The target is a type 1 fimbrial protein from Salmonella enterica, or possibly one domain of it. Its site is made mostly of loops, offering exposed backbone, acidic side chains and small hydrophobic patches beside arginines on neighbouring strands.

Target sequence: MNFDPIDKKSIIGDGDAHYVATKTMDITLSDCSGKTLQMTASNNFVVTTGAVDAFFSSGDPDHALVYRILVPRIAEITGGKSITGSGSNWIMNLDAMDPLTIKPNSDSYRIASSIALRSLGEKITNMGTTVSGGFDYTFTYQ

The binder is a 113-residue nanobody, numbered sequentially along its chain rather than by an antibody scheme.

Starting binder: EVQLVESGGGVVQPGGSLRLSCVASRINFSLTTMAWYRQTPGNQRDWLATIFIRGSTNYADSVKGRFTVSRDNAKNTVYLQMNSLRPEDTALYYCRDFNNDYWGQGTLVTVSS

A model of the two together, with the target as the first chain:
Amino acid sequence: MNFDPIDKKSIIGDGDAHYVATKTMDITLSDCSGKTLQMTASNNFVVTTGAVDAFFSSGDPDHALVYRILVPRIAEITGGKSITGSGSNWIMNLDAMDPLTIKPNSDSYRIASSIALRSLGEKITNMGTTVSGGFDYTFTYQ
Amino acid sequence: EVQLVESGGGVVQPGGSLRLSCVASRINFSLTTMAWYRQTPGNQRDWLATIFIRGSTNYADSVKGRFTVSRDNAKNTVYLQMNSLRPEDTALYYCRDFNNDYWGQGTLVTVSS
Repeated sequence: MNFDPIDKKSIIGDGDAHYVATKTMDITLSDCSGKTLQMTASNNFVVTTGAVDAFFSSGDPDHALVYRILVPRIAEITGGKSITGSGSNWIMNLDAMDPLTIKPNSDSYRIASSIALRSLGEKITNMGTTVSGGFDYTFTYQ
Repeated sequence: EVQLVESGGGVVQPGGSLRLSCVASRINFSLTTMAWYRQTPGNQRDWLATIFIRGSTNYADSVKGRFTVSRDNAKNTVYLQMNSLRPEDTALYYCRDFNNDYWGQGTLVTVSS
């Protein structure tokens, strides 16, 4: 998955933390109607319990840019102890803790998730031209 | 859950100084970017200063040169040293965990003669 090129000026901003870009990443579950699933996420660089911002593992040694995973806050998707988002989304923990509960209402169920990039407002001194990272979803039937 | 507790607010004369503290719990503080904000009644919270995980800092123009943010990772504490205080610095001061989007309860600073 790749974002469109991002202007380093938009990453710098005014010094406050801010969203930079968002990209949708739909997840489709099969053979799942009437089931209850737990959904967790883990980032290959997550170091804190309850962390919703993940650092990129490559290209941003100052950790000026982070990402978070947004999942729709709807009747089929409820948070057990997941960090609650504001408004219409859950924001997932990226340390494999606090699963979301998924109760699909069809055998082909689409989760309209997205990846949001955030700047923490740090001056960009050492960021390369490319940043990269990775995360895993885990789905567990109940 | 993350807990952020500010302290050190009070009443001070113009030109005076105060040091605010924010103690964090249930986070990996050394890997958390912390910030200070303030809010006056009827207004949005204004960003003041950020201290990043490697110790670099950034300041809003309105406080640059007068306020200094620092951190003590051994104590899970971020500080705001406020010097040359002015009546317009009167506000409720909050710390914020930038990574987890948690806020403290606030500590009140009143600058009046």

All structures and binding outcomes here are computed predictions, not measurements. Each variant is built on the incumbent, the best design so far, and compared with it.

## Variant 1: N28S, L31G, R54H

These mutations are predicted to render the binder far less potent than the starting design. In the starting CDR1, Asn28 rests on target Thr48 and Leu31 on target Val47. In CDR2, Arg54 forms a salt bridge with target Asp62 and a hydrogen bond to the Pro61 backbone. The variant has no reliable pose, so its contacts are unknown, but shrinking the CDR1 side chains while giving up a charge plausibly removes too much at once.

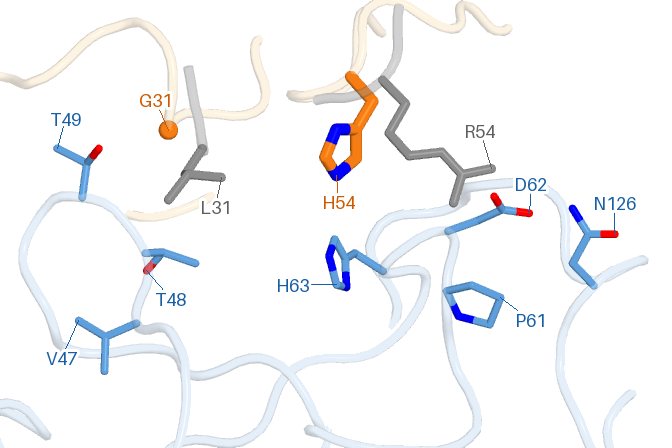
R54H and L31G near target Val47, Pro61 and Asp62, with old side chains gray, new ones orange and target residues blue. Dashes in these pictures mark polar contacts in a single prediction; a bond that most other predictions lack is treated as absent in the text.

## Variant 2: T50I, R96F, N100R

Predicted binding with T50I, R96F and N100R worsens sharply. Binder Thr50 only grazes target Gly15 and Leu120, Arg96 lies near the like-charged target Arg118, and Asn100 hydrogen-bonds to the backbone of target Ala51. Removing Arg96 might relieve repulsion, but Arg100 brings a new positive charge to CDR3. With no dependable pose, these effects cannot be separated.

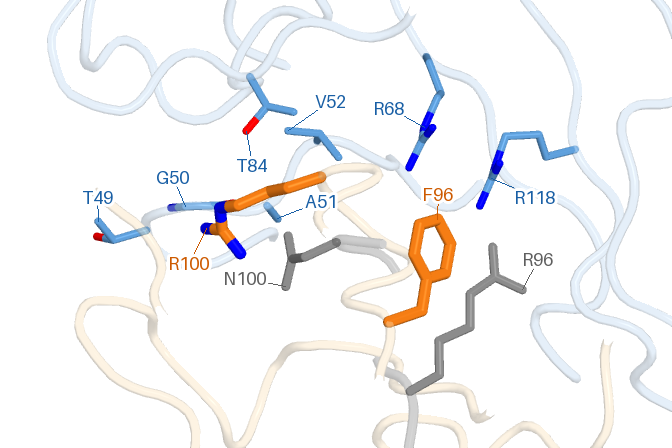
N100R and R96F with target Ala51, Arg68 and Arg118.

## Variant 3: N100S, Y102F

With N100S and Y102F, modelled binding deteriorates versus the incumbent, and the pose becomes uncertain. Serine may be too short to reproduce Asn100's hydrogen bond to target Ala51. Binder Tyr102 merely brushes target Ile83, so its contacts give little reason to miss the hydroxyl.

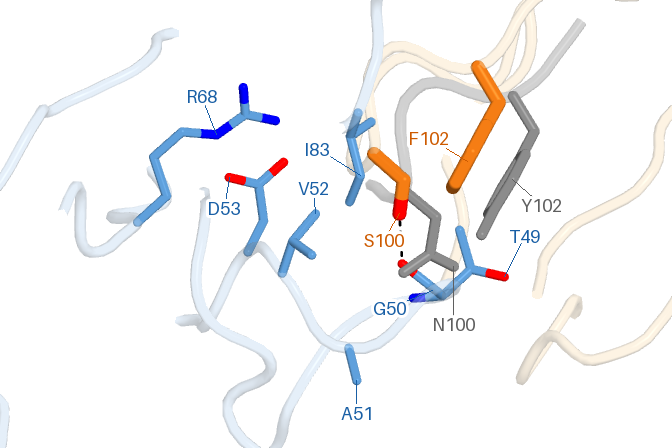
N100S and Y102F with target Ala51 and Ile83.

## Variant 4: F98R, N99H, N100L

Bearing these CDR3 substitutions, the binder is predicted to bind much less strongly, and it finds no convincing placement. Phe98 lies against target Ala17 and Leu120, with its backbone hydrogen-bonded to Arg118. Arginine would put charge on that hydrophobic patch. Leu100 has no side-chain group to bond with target Ala51, while His99 replaces an asparagine that only skims the surface.

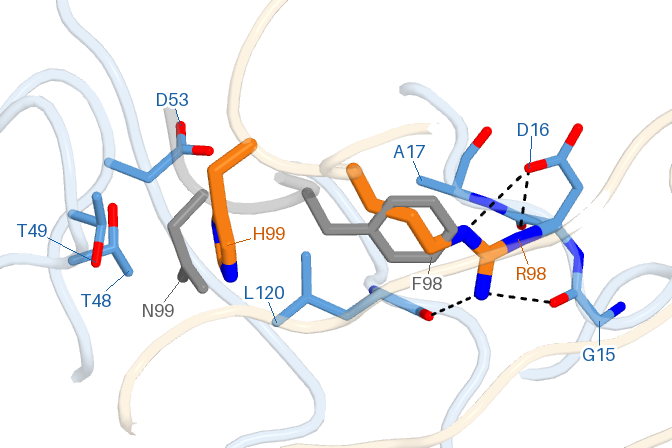
F98R and N99H with target Ala17, Asp53 and Leu120.

## Variant 5: R54L, N58H, N100M

As a result of R54L, N58H and N100M, predicted affinity decreases steeply. All the original residues make polar contacts: Arg54 with target Asp62, Asn58 with the Gly121 backbone, and Asn100 with the Ala51 backbone. Leucine and methionine cannot reproduce such bonds, and histidine has a different reach from asparagine. No trustworthy pose shows which change matters most.

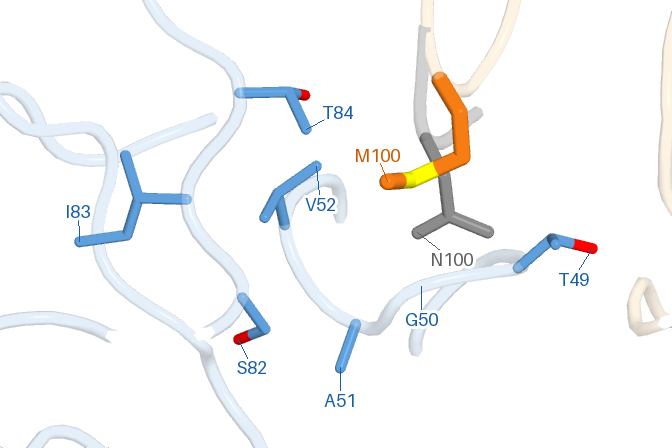
N100M beside target Thr49, Gly50, Ala51 and Val52.

## Variant 6: N28Q, N100H, D101E

Taken as a whole, this variant is predicted to bind more tightly than the incumbent. Gln28 keeps the packing on target Thr48 and adds a hydrogen bond to it. His100 trades the Ala51 hydrogen bond for one to the target's Thr49 backbone, and lies against Gly50 and Ala51. Glu101 retains aspartate's salt bridge to target Arg68, reaches Arg118 as well, and packs on Val52.

Binder Asn99 also gains backbone-to-backbone hydrogen bonds with target Val52 and Asp53, although Leu31 leaves Val47. Longer reach with similar polarity seems to suit this surface, but no single mutation can take the credit. All are carried forward in the new incumbent.

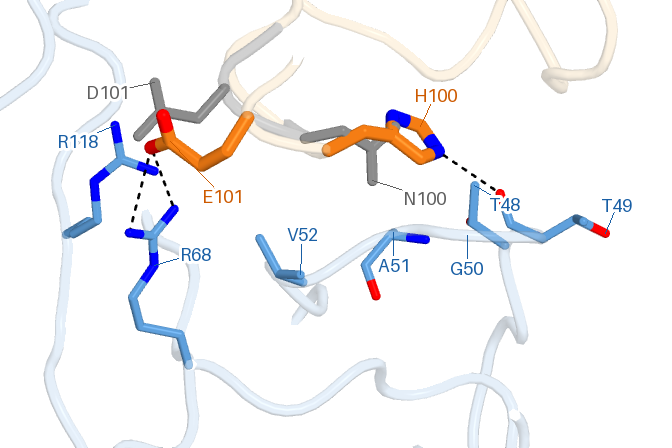
N100H and D101E with target Thr49, Gly50, Ala51, Arg68 and Arg118.

## Variant 7: L31N, F98P, E101G

These mutations are expected to leave the binder far less potent than the incumbent, and the model cannot place it with confidence. Leu31, now against target Phe55, becomes polar. Proline removes the ring that covers target Ala17 and Leu120, and glycine removes the carboxylate that pairs with Arg68 and Arg118. Both may also reshape CDR3.

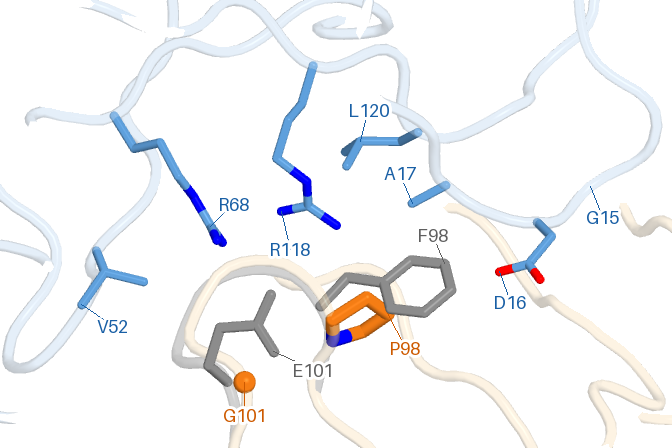
F98P and E101G, laid onto the incumbent's pose, with target Ala17, Arg68, Arg118 and Leu120.

## Variant 8: T33N, Y59L

Binding with T33N and Y59L is expected to worsen. Asn33 packs on target Leu120, which threonine hardly reached, while Leu59 loses tyrosine's faint touch on target Asp14. Elsewhere, binder Trp47 leaves Asp14, Asn58 stops packing on Gly15, and Thr50 loses a hydrogen bond to the Gly15 backbone. Loosening this target loop may outweigh the local gain.

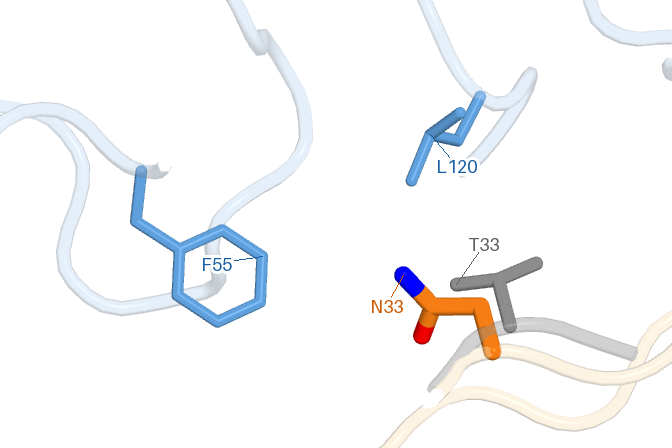
T33N with target Phe55 and Leu120.

## Variant 9: R26S, Q28L, F52R

With R26S, Q28L and F52R, computed binding deteriorates greatly, leaving no credible pose. Binder Arg26 has only a glancing contact with target Thr49, but Leu28 cannot keep glutamine's hydrogen bond to Thr48. Arg52 replaces a ring lying on target Leu120, Gly121 and Glu122. It could in principle pair with Glu122, though the nearby Lys123 might oppose it.

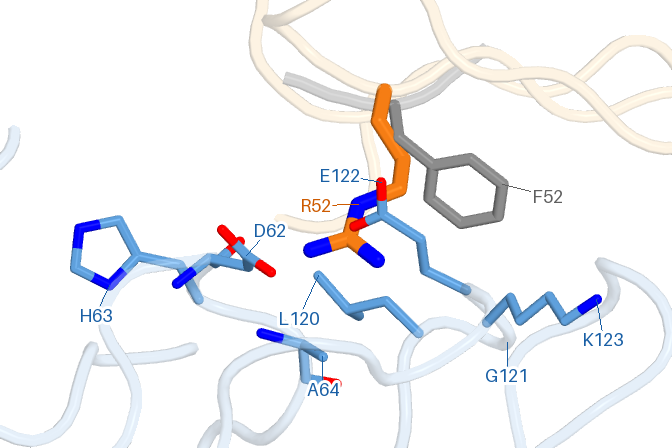
F52R, laid onto the incumbent's pose, with target Leu120, Glu122 and Lys123.

## Variant 10: F52Y, N58E

Bearing F52Y and N58E, the binder is expected to bind much less strongly, and its position is unresolved. Tyrosine only adds a hydroxyl to the ring at 52. Asn58 packs on target Asp14 and Gly15 and hydrogen-bonds to the Gly121 backbone. Glutamate lacks asparagine's side-chain donor and would bring negative charge toward an acidic loop.

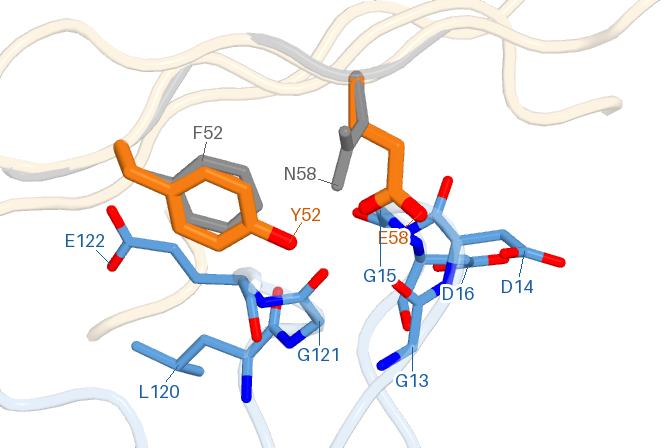
F52Y and N58E, laid onto the incumbent's pose, with target Asp14, Gly15, Asp16 and Gly121.

## Variant 11: F52Y, R54A

As a result of F52Y and R54A, predicted affinity roughly holds, and the incumbent stays. Tyr52 keeps the packing on target Leu120, Gly121 and Glu122 and adds hydrogen bonds to their backbone. Ala54 gives up the Asp62 salt bridge and has no lasting target contact, while framework Tyr37 gains packing on target Asp16. Gains and losses may cancel. Because tyrosine is tolerated here, N58E is the likelier culprit in variant 10.

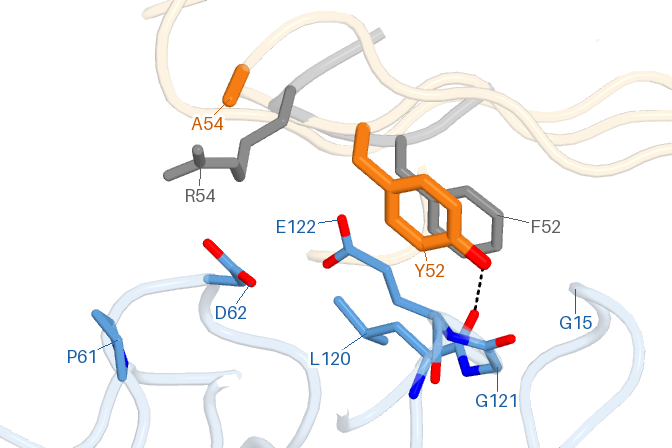
F52Y and R54A with target Asp62, Leu120, Gly121 and Glu122.

## Variant 12: T33S, F52L, R54S

Taken together, these mutations are predicted to make the binder grip more tightly than the incumbent. Leu52 stays on target Leu120 but shifts from Gly121 and Glu122 toward Asp62 and Ala64. Ser54 replaces the Asp62 salt bridge with a hydrogen bond, and Ser33 only grazes the target.

Binder Gln28 gains a bond to the target's Thr49 backbone, Leu31 packs on Val46, and Tyr37 packs on Asp16. Smaller side chains may let the binder settle differently. The Asp14 and Gly15 contacts lost in variant 8 disappear here too, so that loss alone cannot decide an outcome. This variant becomes the incumbent.

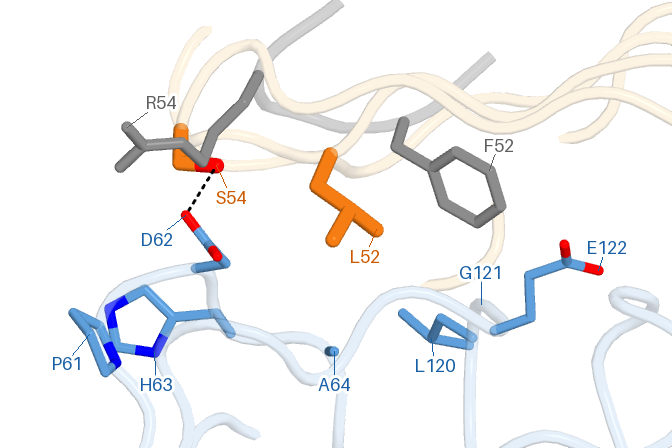
F52L and R54S with target Asp62, Ala64 and Leu120.

## Variant 13: S54R, H100N

S54R and H100N are predicted to render the binder far less potent than the incumbent, with no settled pose. Both restore starting residues. Arginine replaces the serine bonded to target Asp62, and asparagine replaces the histidine bonded to Thr49 and lying on Gly50 and Ala51. Residues that suited the starting interface may no longer fit once their neighbours change.

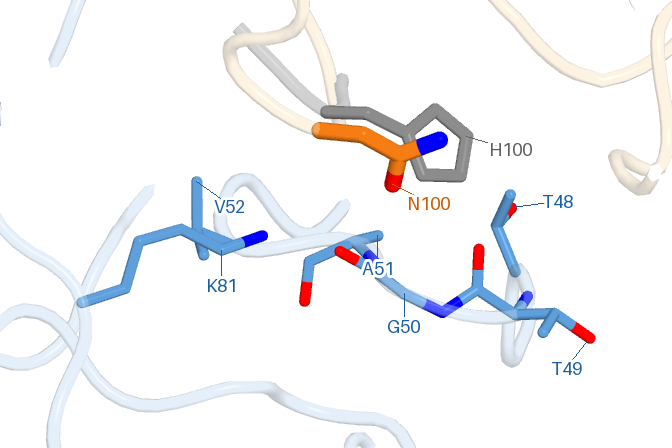
H100N with target Thr49, Gly50 and Ala51.

## Variant 14: I53L, E101S

Modelled binding with I53L and E101S worsens severely, and no firm pose emerges. Binder Ile53 packs on target Phe55 and His63, and leucine keeps its hydrophobicity but alters its shape. Serine removes Glu101's salt bridges to target Arg68 and Arg118. That looks the costlier change, even though it relieves a like-charge approach to target Asp53.

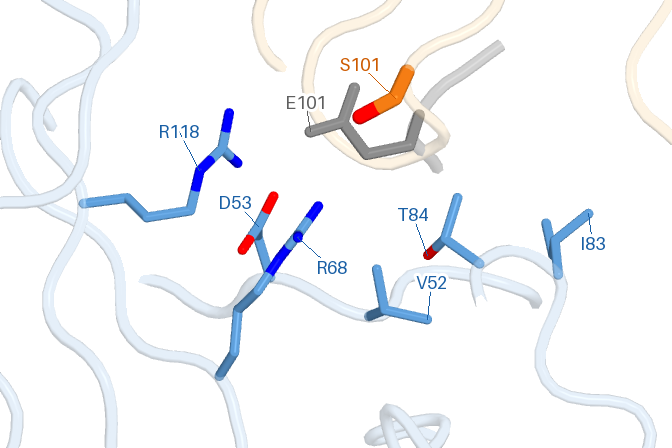
E101S with target Asp53, Arg68 and Arg118.

## Variant 15: L52T, Y102A

With L52T and Y102A, predicted binding improves over the incumbent. Thr52 gives up leucine's contacts with target Asp62, Ala64 and Leu120, packing instead on Gly121 and Glu122 and hydrogen-bonding to Glu122. Binder Ser54 also switches its hydrogen bonding from Asp62 to Glu122.

Binder Trp47 regains target Asp14, Thr50 regains its Gly15 bond, Leu31 moves from Val46 to Phe55, and Ile53 leaves His63. Small hydroxyl side chains seem well matched to Glu122. Neither residue at 102 holds a steady target contact, so any contribution from Y102A is unexplained. Both mutations are carried forward.

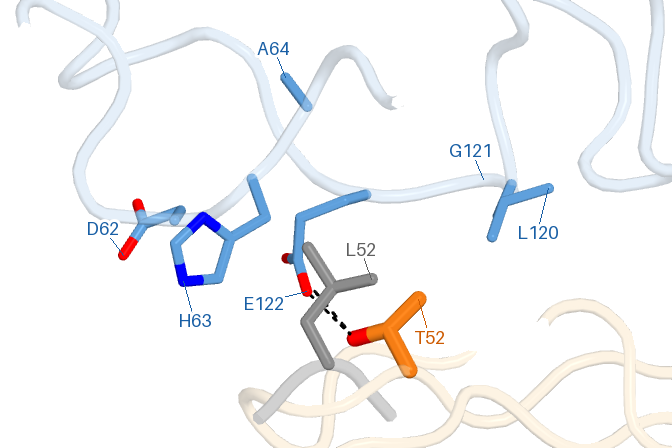
L52T with target Asp62, Leu120, Gly121 and Glu122.

## Variant 16: N58F, F98Q, N99Y

Bearing these substitutions, the binder is predicted to bind far less strongly and has no well-defined pose. Phe58 cannot keep asparagine's bond to target Gly121, and Gln98 puts a polar group where a ring covered Asp16, Ala17 and Leu120. Asn99 binds target Val52 and Asp53 through its backbone, a pairing that a bulky tyrosine might disturb.

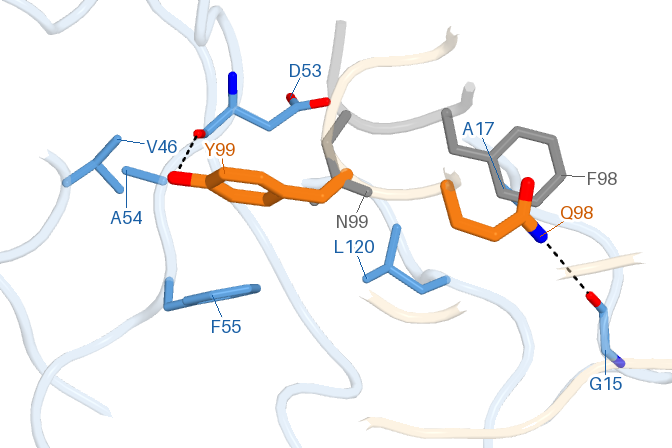
N99Y and F98Q with target Ala17, Asp53, Phe55 and Leu120.

## The final design and the target's preferences

The best design is variant 15, which carries N28Q, T33S, F52T, R54S, N100H, D101E and Y102A. It is predicted to bind far better than the start, with a confidently modelled interface.

Final binder: EVQLVESGGGVVQPGGSLRLSCVASRIQFSLTSMAWYRQTPGNQRDWLATITISGSTNYADSVKGRFTVSRDNAKNTVYLQMNSLRPEDTALYYCRDFNHEAWGQGTLVTVSS

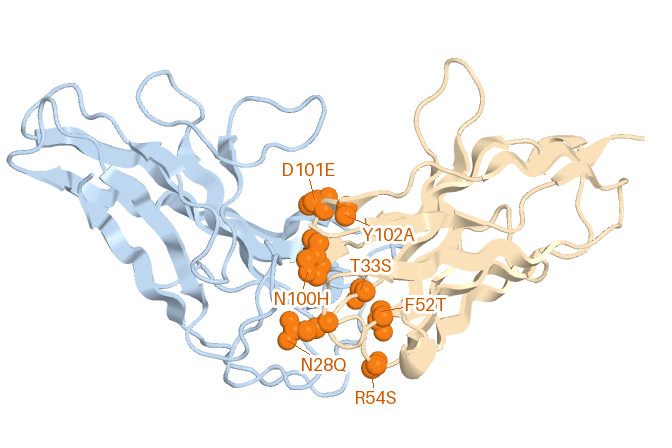
The final complex, with the target pale blue, the binder pale orange and side chains that differ from the start as orange spheres.

In CDR3, the predictions favor an aromatic residue at 98 over target Ala17 and Leu120, Asn99 pairing with the Val52 and Asp53 backbone, His100 along Thr49 to Ala51, and glutamate at 101 reaching Arg68 and Arg118. In CDR2, they favor small hydroxyl side chains at 52 and 54 facing target Glu122, with Thr50 and Asn58 bonding to the glycine backbones at 15 and 121. Binder Leu31 and Ile53 supply hydrophobic cover for target Phe55, Gln28 engages Thr48 and Thr49, and framework Tyr37 and Trp47 hold the loop from Asp14 to Asp16.

The predictions argue against losing the acid at 101 or the ring at 98, placing a hydrophobic side chain at 100, or replacing Asn58 with something acidic or bulky. Since every variant combines mutations, these preferences remain inferences about individual positions.